Interviewer: The target is a PRC-barrel domain-containing protein from Gammaproteobacteria: MQHNEKWRLQDLLGKAILNNRHQLLGHIVDVEIVPDDGRINFVELQIDDAKPARSVFVPWTQISVDIAGSKLTAPFGLRFLRSISQPRD

The starting binder is a nanobody, numbered sequentially along its chain: QVQLQESGGGLVQAGGSLRLSCAKSGRRAFIFELGWFRQAPGKEREFVAAINLLDETINYADSVKGRFTILRDKGMNTAYLQMNSLEPEDTAVYYCAARGLSGYGTGGWSFWGQGTQVTVSS

Modelled complex:
């Protein structure tokens, strides 16, 4: 059940992204898709529960999918992501 | 999407100081480096200073080392260039620039402001 060659959008929304040190970076709240071919360009990663919450747009190419099928990681520190984050619209 | 806007340029006498600011607006980019470039009339655009946001490494062009300082305000997503001991040779249009990863693109200097004029008189 961990092997998943295809995901629905609802499988991505709400999914956690961790870093290589097993720290939670945040949860996916939106996805930017390129209409020409349907590829994911960015995910919007919400990094806190403030009002409005802060988020970062993370390139899909920086996100690794665990072959077991349910784990997303990105190679960034929490301090860095917070430092480049902005309030959500 | 992302736009950069410089401010703080102007006319100053040799030996004087100026601080340039770069404000970033827009959200759909992953910016990992902020920098300053300049272009004097009839010359190619040249690198001045940059700060890497991942590790806070700072690099300066040799011509400005010891006189210019790049600074960043993390809370405002604003970069600054403090320019001290200005010389007439520093006269140029100064550009703020940012390096971003755009999905499947390269990490080049992809975002540029419109520039702010700095004029240093004798």
């Amino acid at each position: 059940m961990q092997h998943n060659e295809k995901w629905r959008l609802q499988d991505l929304l709400g999914k956690a992204i961790l870093n290589n040190r097993h720290q939670l970076l945040g949860h996916i709240v939106d996805v930017e898709i390129v209409p020409d071919d349907g590829r994911i360009n960015f995910v919007e990663l919400q990094i806190d529960d403030a009002k409005p919450a802060r988020s970062v747009f993370v390139p899909w190419t920086q996100i690794s999918v665990d072959i077991a099928g349910s784990k997303l990681t990105a190679p960034f520190g929490l301090r860095f992501l917070r430092s480049i984050s902005q309030p959500r619209d | 999407q992302v736009q950069l806007q410089e401010s703080g340029g102007g006319l100053v006498q040799a030996g004087g100081s100026l601080r340039l600011s770069c404000a970033k607006s827009g959200r759909r980019a992953f910016i990992f480096e902020l920098g300053w470039f300049r272009q004097a009339p009839g010359k190619e655009r040249e690198f001045v200073a940059a700060i890497n946001l991942l590790d806070e490494t700072i690099n300066y062009a040799d011509s400005v080392k010891g006189r210019f300082t790049i600074l960043r305000d993390k809370g405002m997503n604003t970069a600054y260039l403090q320019m001290n001991s200005l010389e007439p040779e520093d006269t140029a249009v100064y550009y703020c620039a940012a390096r971003g990863l755009s999905g499947y693109g390269t990490g080049g200097w992809s975002f540029w402001g419109q520039g702010t004029q700095v004029t240093v008189s004798s």

Designer: All structures here, and all verdicts on whether binding rises, falls or holds, are computed rather than measured.

Interviewer: The first round makes G26A/I31T/G103D/Y104F in the nanobody. How does it compare with the start?

Designer: It ranks far worse, so the start remains the reference. In CDR3, G103 originally hydrogen-bonds through its backbone to target N41 and T61, while Y104 lies against target R39 and T61 and bonds to the I40 backbone. G26 and I31 in CDR1 only graze the target. The variant cannot be placed reliably, and no single substitution can be blamed.

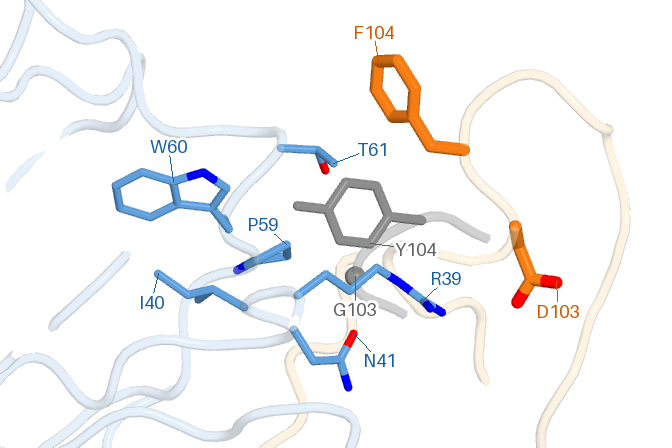
Y104F and G103D near target R39, I40, N41 and T61, with the variant laid onto the earlier pose, old side chains gray, new ones orange and target residues blue. Dashes in these pictures mark polar contacts in a single prediction; some don't hold up in repeat predictions, and the text doesn't count them.

Interviewer: What about R28P?

Designer: It is predicted to be strongly deleterious. R28 in CDR1 forms a salt bridge with target E32 and rests on target F57. Proline removes the charge and restricts the backbone, either of which could explain why no dependable binding mode emerges.

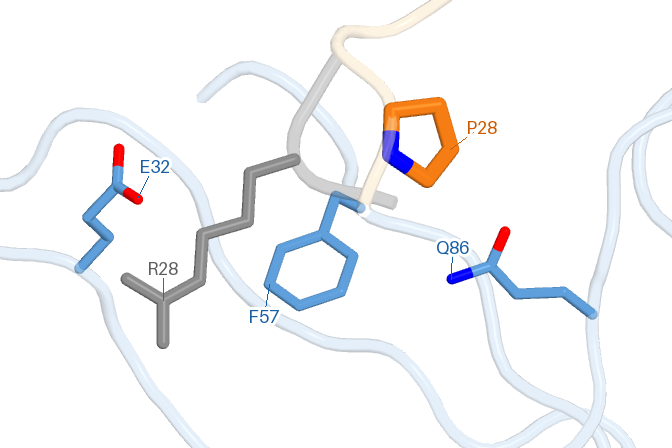
R28P with target E32, F57 and Q86.

Interviewer: How does G26K/R27G/F30W fare?

Designer: It ranks worse. K26 gains a salt bridge to target D89, and W30 extends F30's hydrophobic contacts to target V56, V58 and L81. But R27 had a salt bridge to target E44 and hydrogen bonds to S55, Q86 and P87, whereas glycine keeps only a backbone bond to Q86. That loss may outweigh the gains.

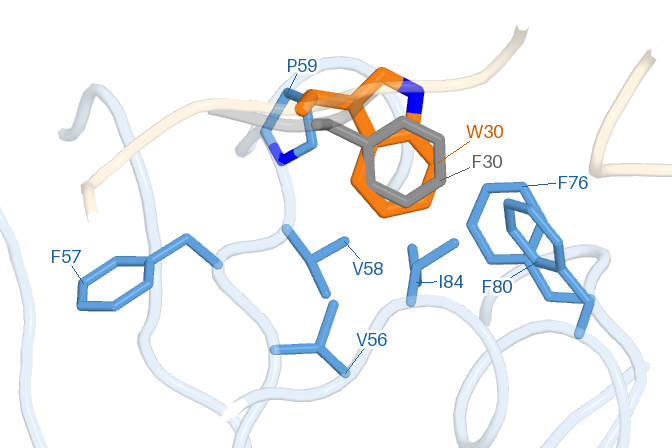
F30W among target V56, V58, P59, F76, F80 and I84.

Interviewer: And L54M/R99K/S102N?

Designer: This is predicted to boost binding and becomes the reference. In CDR2, methionine meets target F76 and F80, just as leucine did. In CDR3, position 99 has no lasting contact and 102 only brushes target N41 and F42, before and after. The flexible methionine may fit the aromatic rings better, but the contacts don't explain the gain.

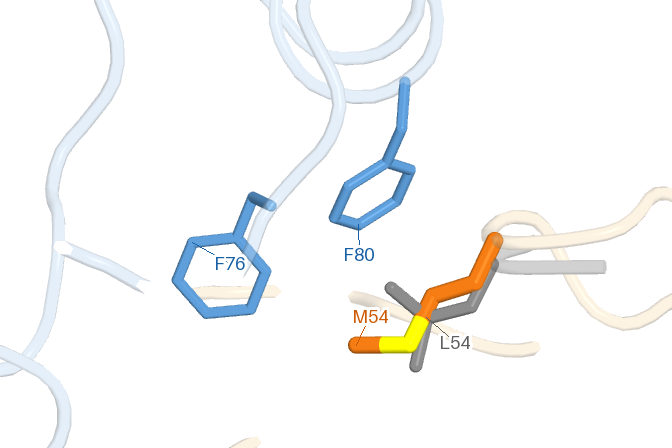
L54M beside target F76 and F80.

Interviewer: What happens with F30W/G103A/Y104F?

Designer: It ranks far below the reference, with no trustworthy placement. F30 had nestled among target P59, F76, F80 and I84, G103 lay near target N41 and T61, and Y104 hydrogen-bonded to target R39. Since W30 was accommodated earlier, I suspect the CDR3 pair, including the loss of tyrosine's hydroxyl, though that is not isolated.

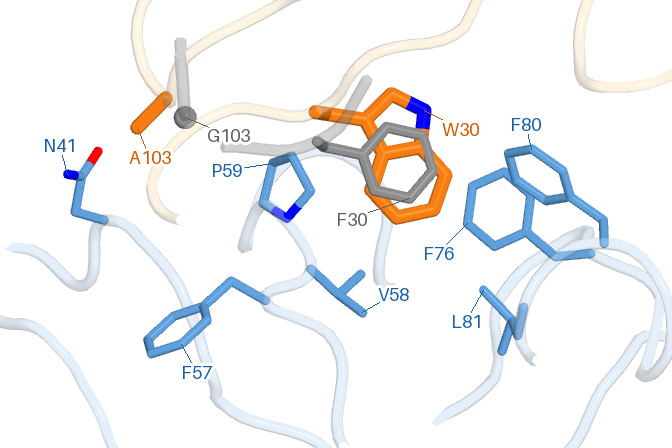
F30W and G103A near target N41, P59, F76 and F80.

Interviewer: Does T106V change anything?

Designer: It is predicted to be beneficial and is carried forward. Neither residue at this CDR3 position touches the target consistently. Elsewhere, binder F32 now meets target F80, and the G103 backbone hydrogen-bonds to target R39. Replacing a hydroxyl with a methyl may therefore act indirectly, through how the loop sits.

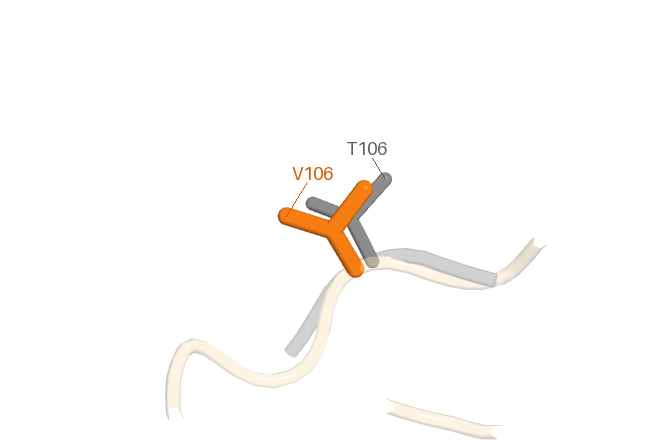
T106V, with no target residue close enough to draw.

Interviewer: Next is F32Y/M54L/G108K.

Designer: That is predicted to diminish binding sharply. Binder position 32 in CDR1 slips to a glancing contact with target F80, and G103 loses its bond to target R39. L54 still reaches target F76 and F80, while position 108 in CDR3 stays off the interface. Tyrosine's hydroxyl may suit this hydrophobic spot poorly, but the substitutions cannot be separated.

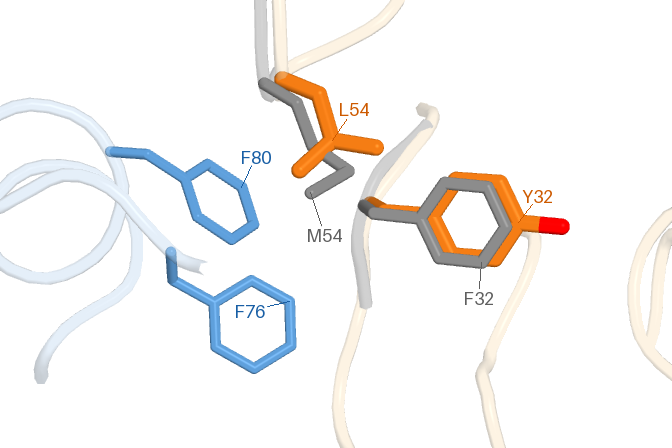
M54L and F32Y beside target F76 and F80.

Interviewer: How about R28E/L53V/G103A?

Designer: It ranks much worse. E28 puts a negative charge beside target E32, turning a salt bridge into likely repulsion. In CDR2, the shorter V53 keeps target I84 but loses F80, and A103 lacks glycine's bond to target R39. The charge reversal is a plausible cause, in keeping with R28P.

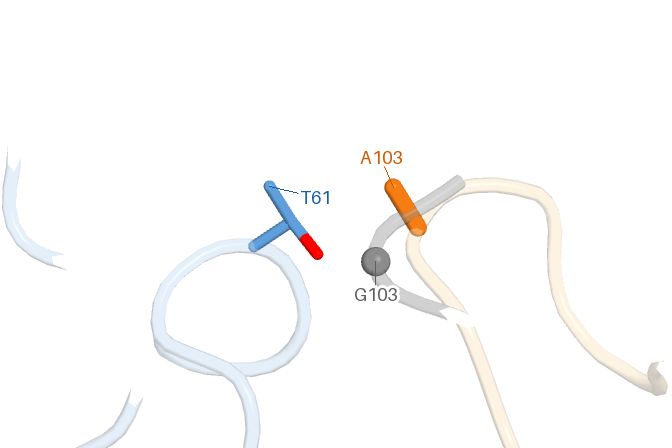
G103A near target T61, with the old binder laid onto the new pose.

Interviewer: What does M54L do alone?

Designer: It is predicted to be deleterious. Leucine still contacts target F76 and F80, although binder R27 loses its bond to the target Q86 backbone. This isolates a preference for methionine and suggests it contributed to the earlier gain, perhaps because an unbranched chain adapts better to the rings.

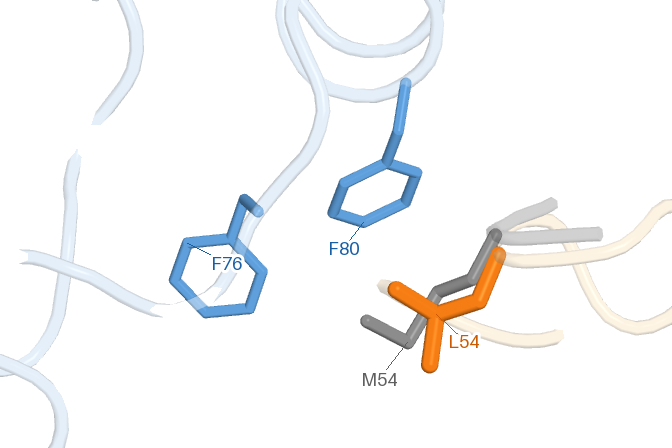
M54L against target F76 and F80.

Interviewer: And R27M?

Designer: Predicted binding falls steeply. Arginine pairs with target E44, lies along F57 and hydrogen-bonds to S55 and the backbones of Q86 and P87. Methionine merely skims Q86, and binder L53 also loses target I84. A long side chain is apparently insufficient without arginine's charged, hydrogen-bonding tip.

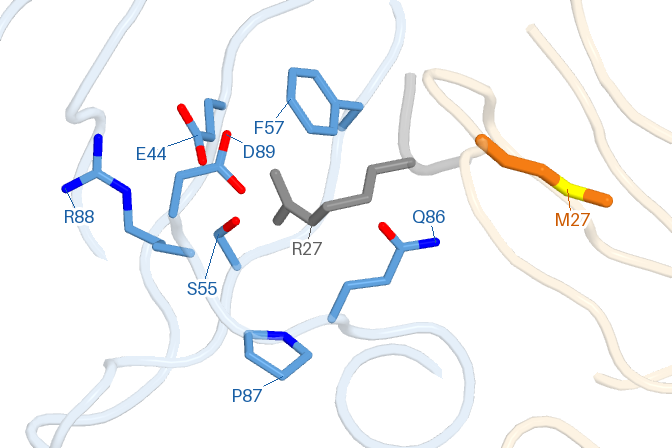
R27M with target E44, S55, F57, Q86 and P87.

Interviewer: Where does R27S/A29G/L101Q/G103V land?

Designer: Far behind the reference. S27 touches target F57 and Q86 but loses arginine's salt bridge and hydrogen bonds, while position 29 stays marginal. In CDR3, Q101 keeps target P59 and hydrogen-bonds to Q62, but V103 lacks the bond to target R39. Given R27M, losing the arginine could account for much of this.

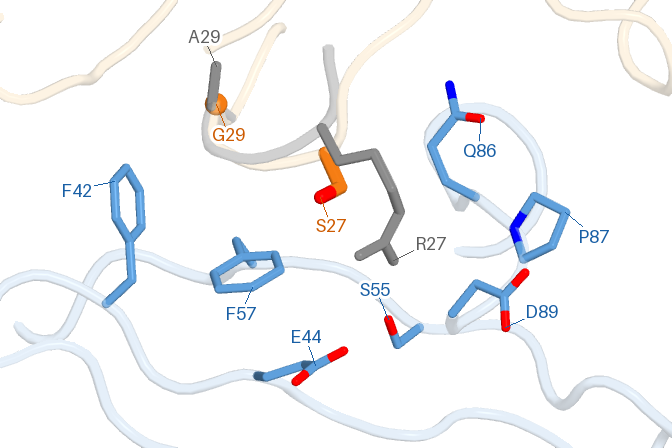
R27S and A29G near target F42, E44, S55, F57 and Q86.

Interviewer: What is the verdict on T57S?

Designer: It is predicted to be neutral, and the reference keeps threonine. This CDR2 position has no persistent target contact with either residue, so removing a methyl group seems to matter little.

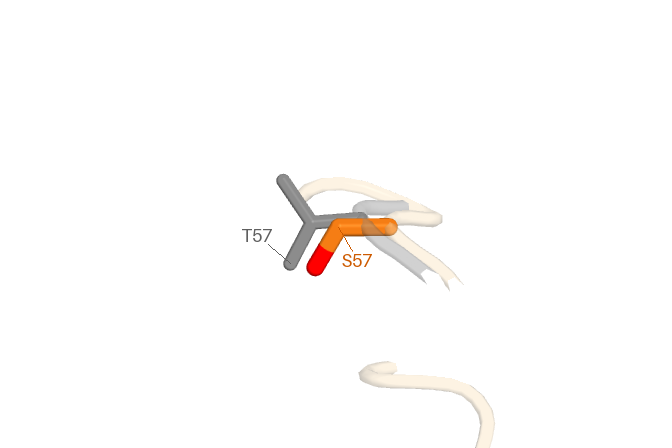
T57S, with no target residue within drawing range.

Interviewer: Then comes F32W/L53S/E56F/L101G.

Designer: It is predicted to be highly deleterious. W32 retains target F80, but S53 loses target I84 and G101 gives up leucine's close fit against target P59 and Q62. In CDR2, F56 trades a salt bridge with target R79 for contact with R79 and S83. The lost hydrophobic bulk and charge pairing may outweigh new polar contacts elsewhere, such as binder R27 with target D89.

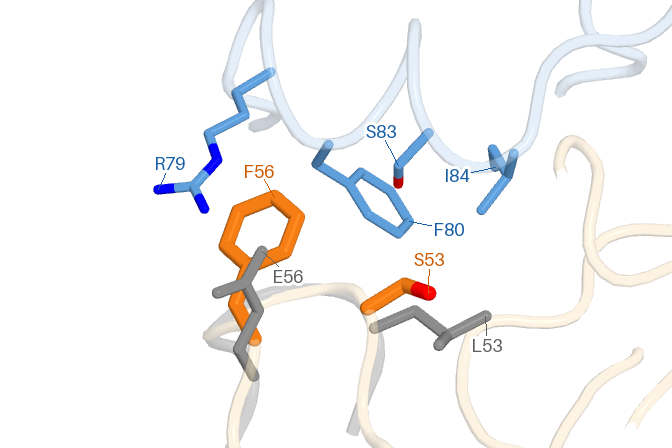
L53S and E56F beside target R79, F80, S83 and I84.

Interviewer: How does N102P do?

Designer: It ranks worse. Both residues only graze target F42 and P59, yet binder G103 loses its bond to target R39, and binder R27 its bond to the target Q86 backbone. Proline may constrain CDR3 in a way that displaces its neighbor.

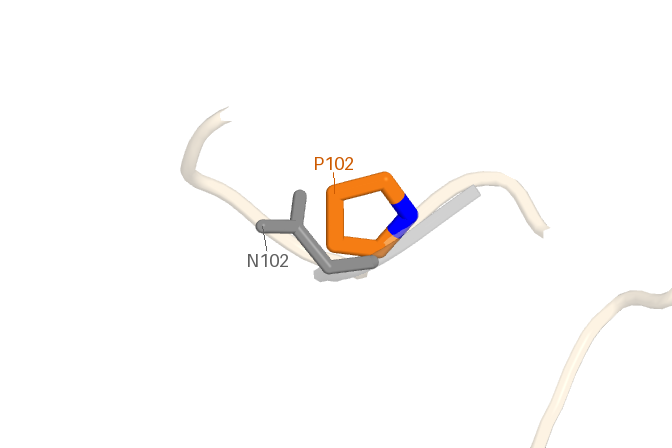
N102P, with no target residue near enough to show.

Interviewer: What about A29P/I31P/Y104L?

Designer: That is predicted to diminish binding greatly. L104 still leans on target R39 but cannot make tyrosine's hydrogen bond. In CDR1, P29 remains peripheral and P31 meets target I84, while binder R27 loses its bonds to the target Q86 and P87 backbones. The prolines may distort that loop, though their share is unknown.

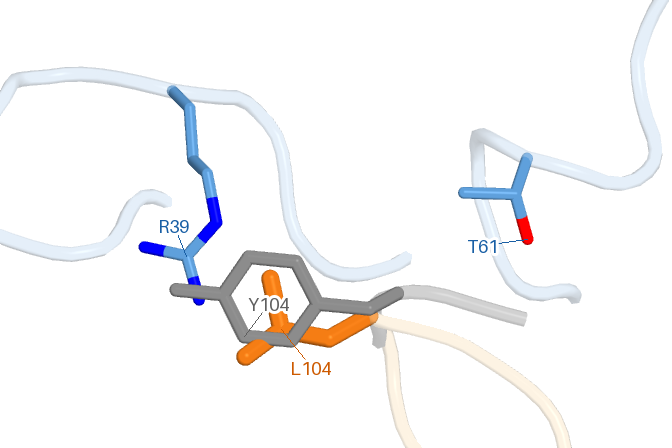
Y104L near target R39 and T61.

Interviewer: And G103N?

Designer: It ranks about level, so glycine stays. Asparagine replaces the bond to target R39 with hydrogen bonds to the target backbone at I40, N41, W60 and T61, while binder Y104 stops resting on R39. Gains and losses may cancel, partly because burying an amide means shedding water. The position can evidently hold a suitable side chain, but extra contacts need not improve the ranking.

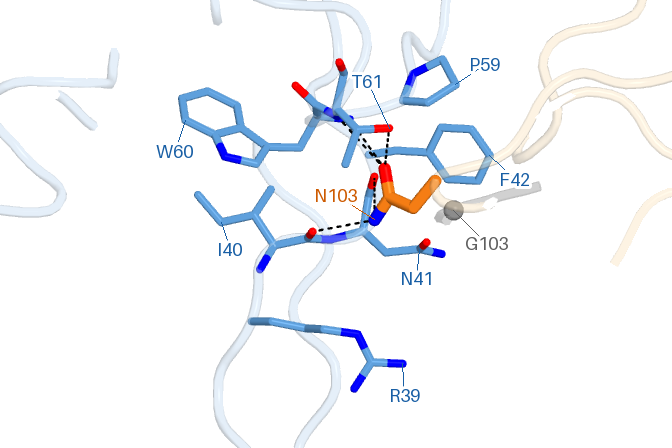
G103N among target R39, I40, N41, W60 and T61.

Interviewer: How does I58T/G100S/L101I/G107I compare?

Designer: It ranks better and becomes the reference. I101 contacts target P59 and Q62 as leucine did, while position 58 in CDR2 and positions 100 and 107 in CDR3 have no stable target contact. Binder R27 gains a bond to the target S55 backbone, and binder F32 loses target F80. Replacing glycines might steady CDR3, but the contacts don't identify the cause.

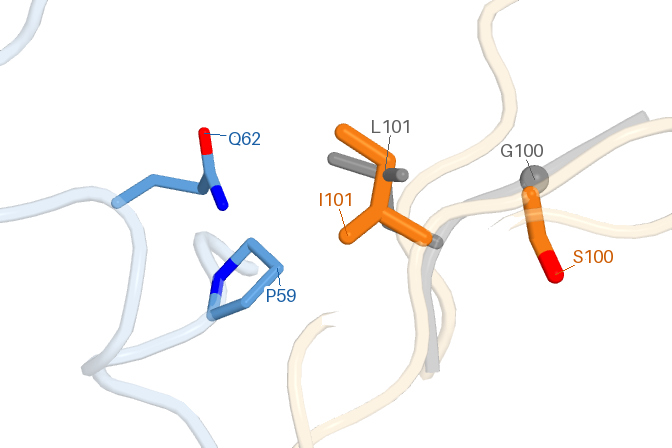
L101I and G100S near target P59 and Q62.

Interviewer: What follows from F30L/G103K/G105S?

Designer: A large predicted loss of binding, with no reliable model of the complex. In the reference, F30 fills the target's hydrophobic patch, G103 bonds to target R39, and G105 in CDR3 skims target T61. A lysine near R39 could be repelled, although the other substitutions may contribute.

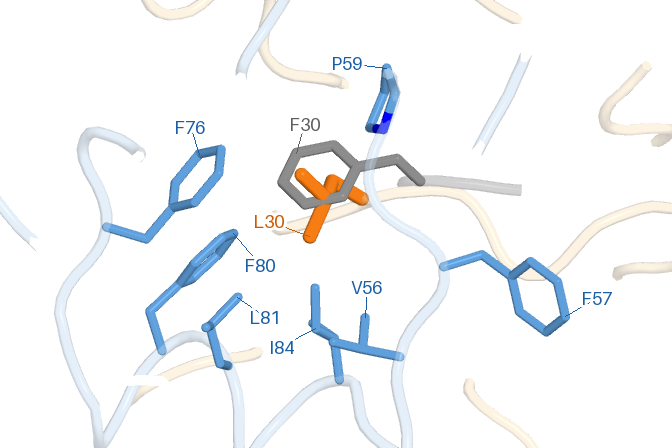
F30L among target P59, F76, F80 and I84.

Interviewer: And F30L/I31V/G103S/G105T?

Designer: It also ranks far worse. L30 keeps phenylalanine's partners and adds target V58, while V31 stays marginal. S103 bonds to target N41 instead of R39, and T105 drifts from target T61. Binder K24 loses its bond to target Q86, and R27 its bond to the target P87 backbone. Leucine may fill the patch less well than an aromatic ring, but that is not tested alone.

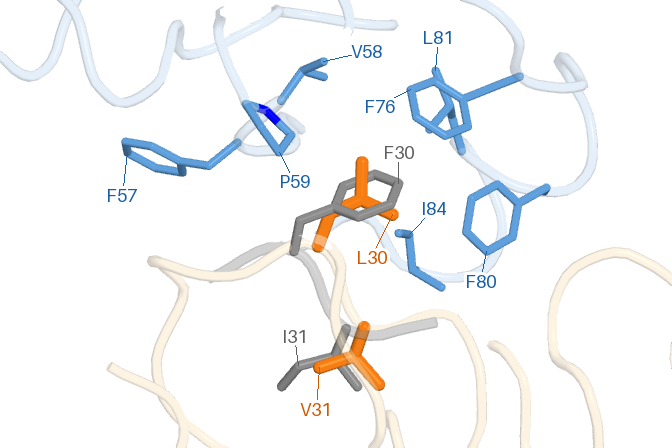
F30L and I31V near target V58, P59, F76, F80 and I84.

Interviewer: Which design ranks best overall?

Designer: The one carrying L54M/I58T/R99K/G100S/L101I/S102N/T106V/G107I. It ranks far above the start, with a confidently predicted interface: QVQLQESGGGLVQAGGSLRLSCAKSGRRAFIFELGWFRQAPGKEREFVAAINLMDETTNYADSVKGRFTILRDKGMNTAYLQMNSLEPEDTAVYYCAAKSINGYGVIGWSFWGQGTQVTVSS

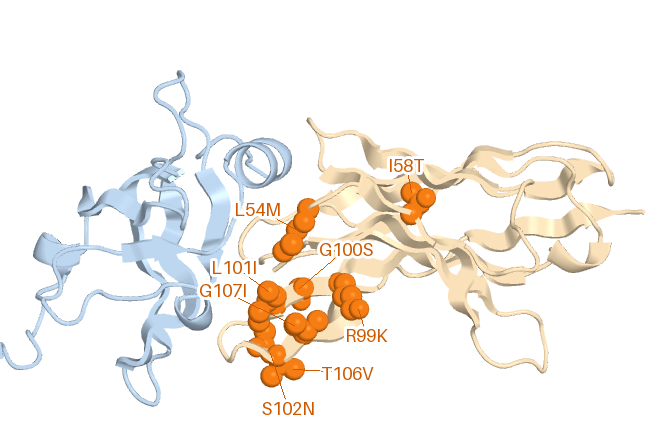
The whole final complex, with the target pale blue, the binder pale orange and side chains that differ from the start as orange spheres.

Interviewer: What does this target want from a binder?

Designer: The predictions favor arginines at binder positions 27 and 28. R27 pairs with target E44 and hydrogen-bonds to S55, Q86 and P87, while R28 pairs with target E32, and both rest on F57. Framework K24 adds a bond to target Q86.

They also favor hydrophobic cover for target P59, F76, F80 and I84, supplied by binder F30, L53 and M54, with methionine preferred to leucine at 54. In CDR3, the favored design sets I101 against target P59 and Q62, and G103 and Y104 at target R39. Asparagine serves about equally at 103. Positions without direct contact also deserve attention, as T106V shows.

The predictions disfavor replacing either arginine or putting proline at 28 or 102. Designs that alter F30, shrink L53, remove Y104's hydroxyl or put residues other than glycine or asparagine at 103 also rank worse, but always with other substitutions present, so those warnings are less certain.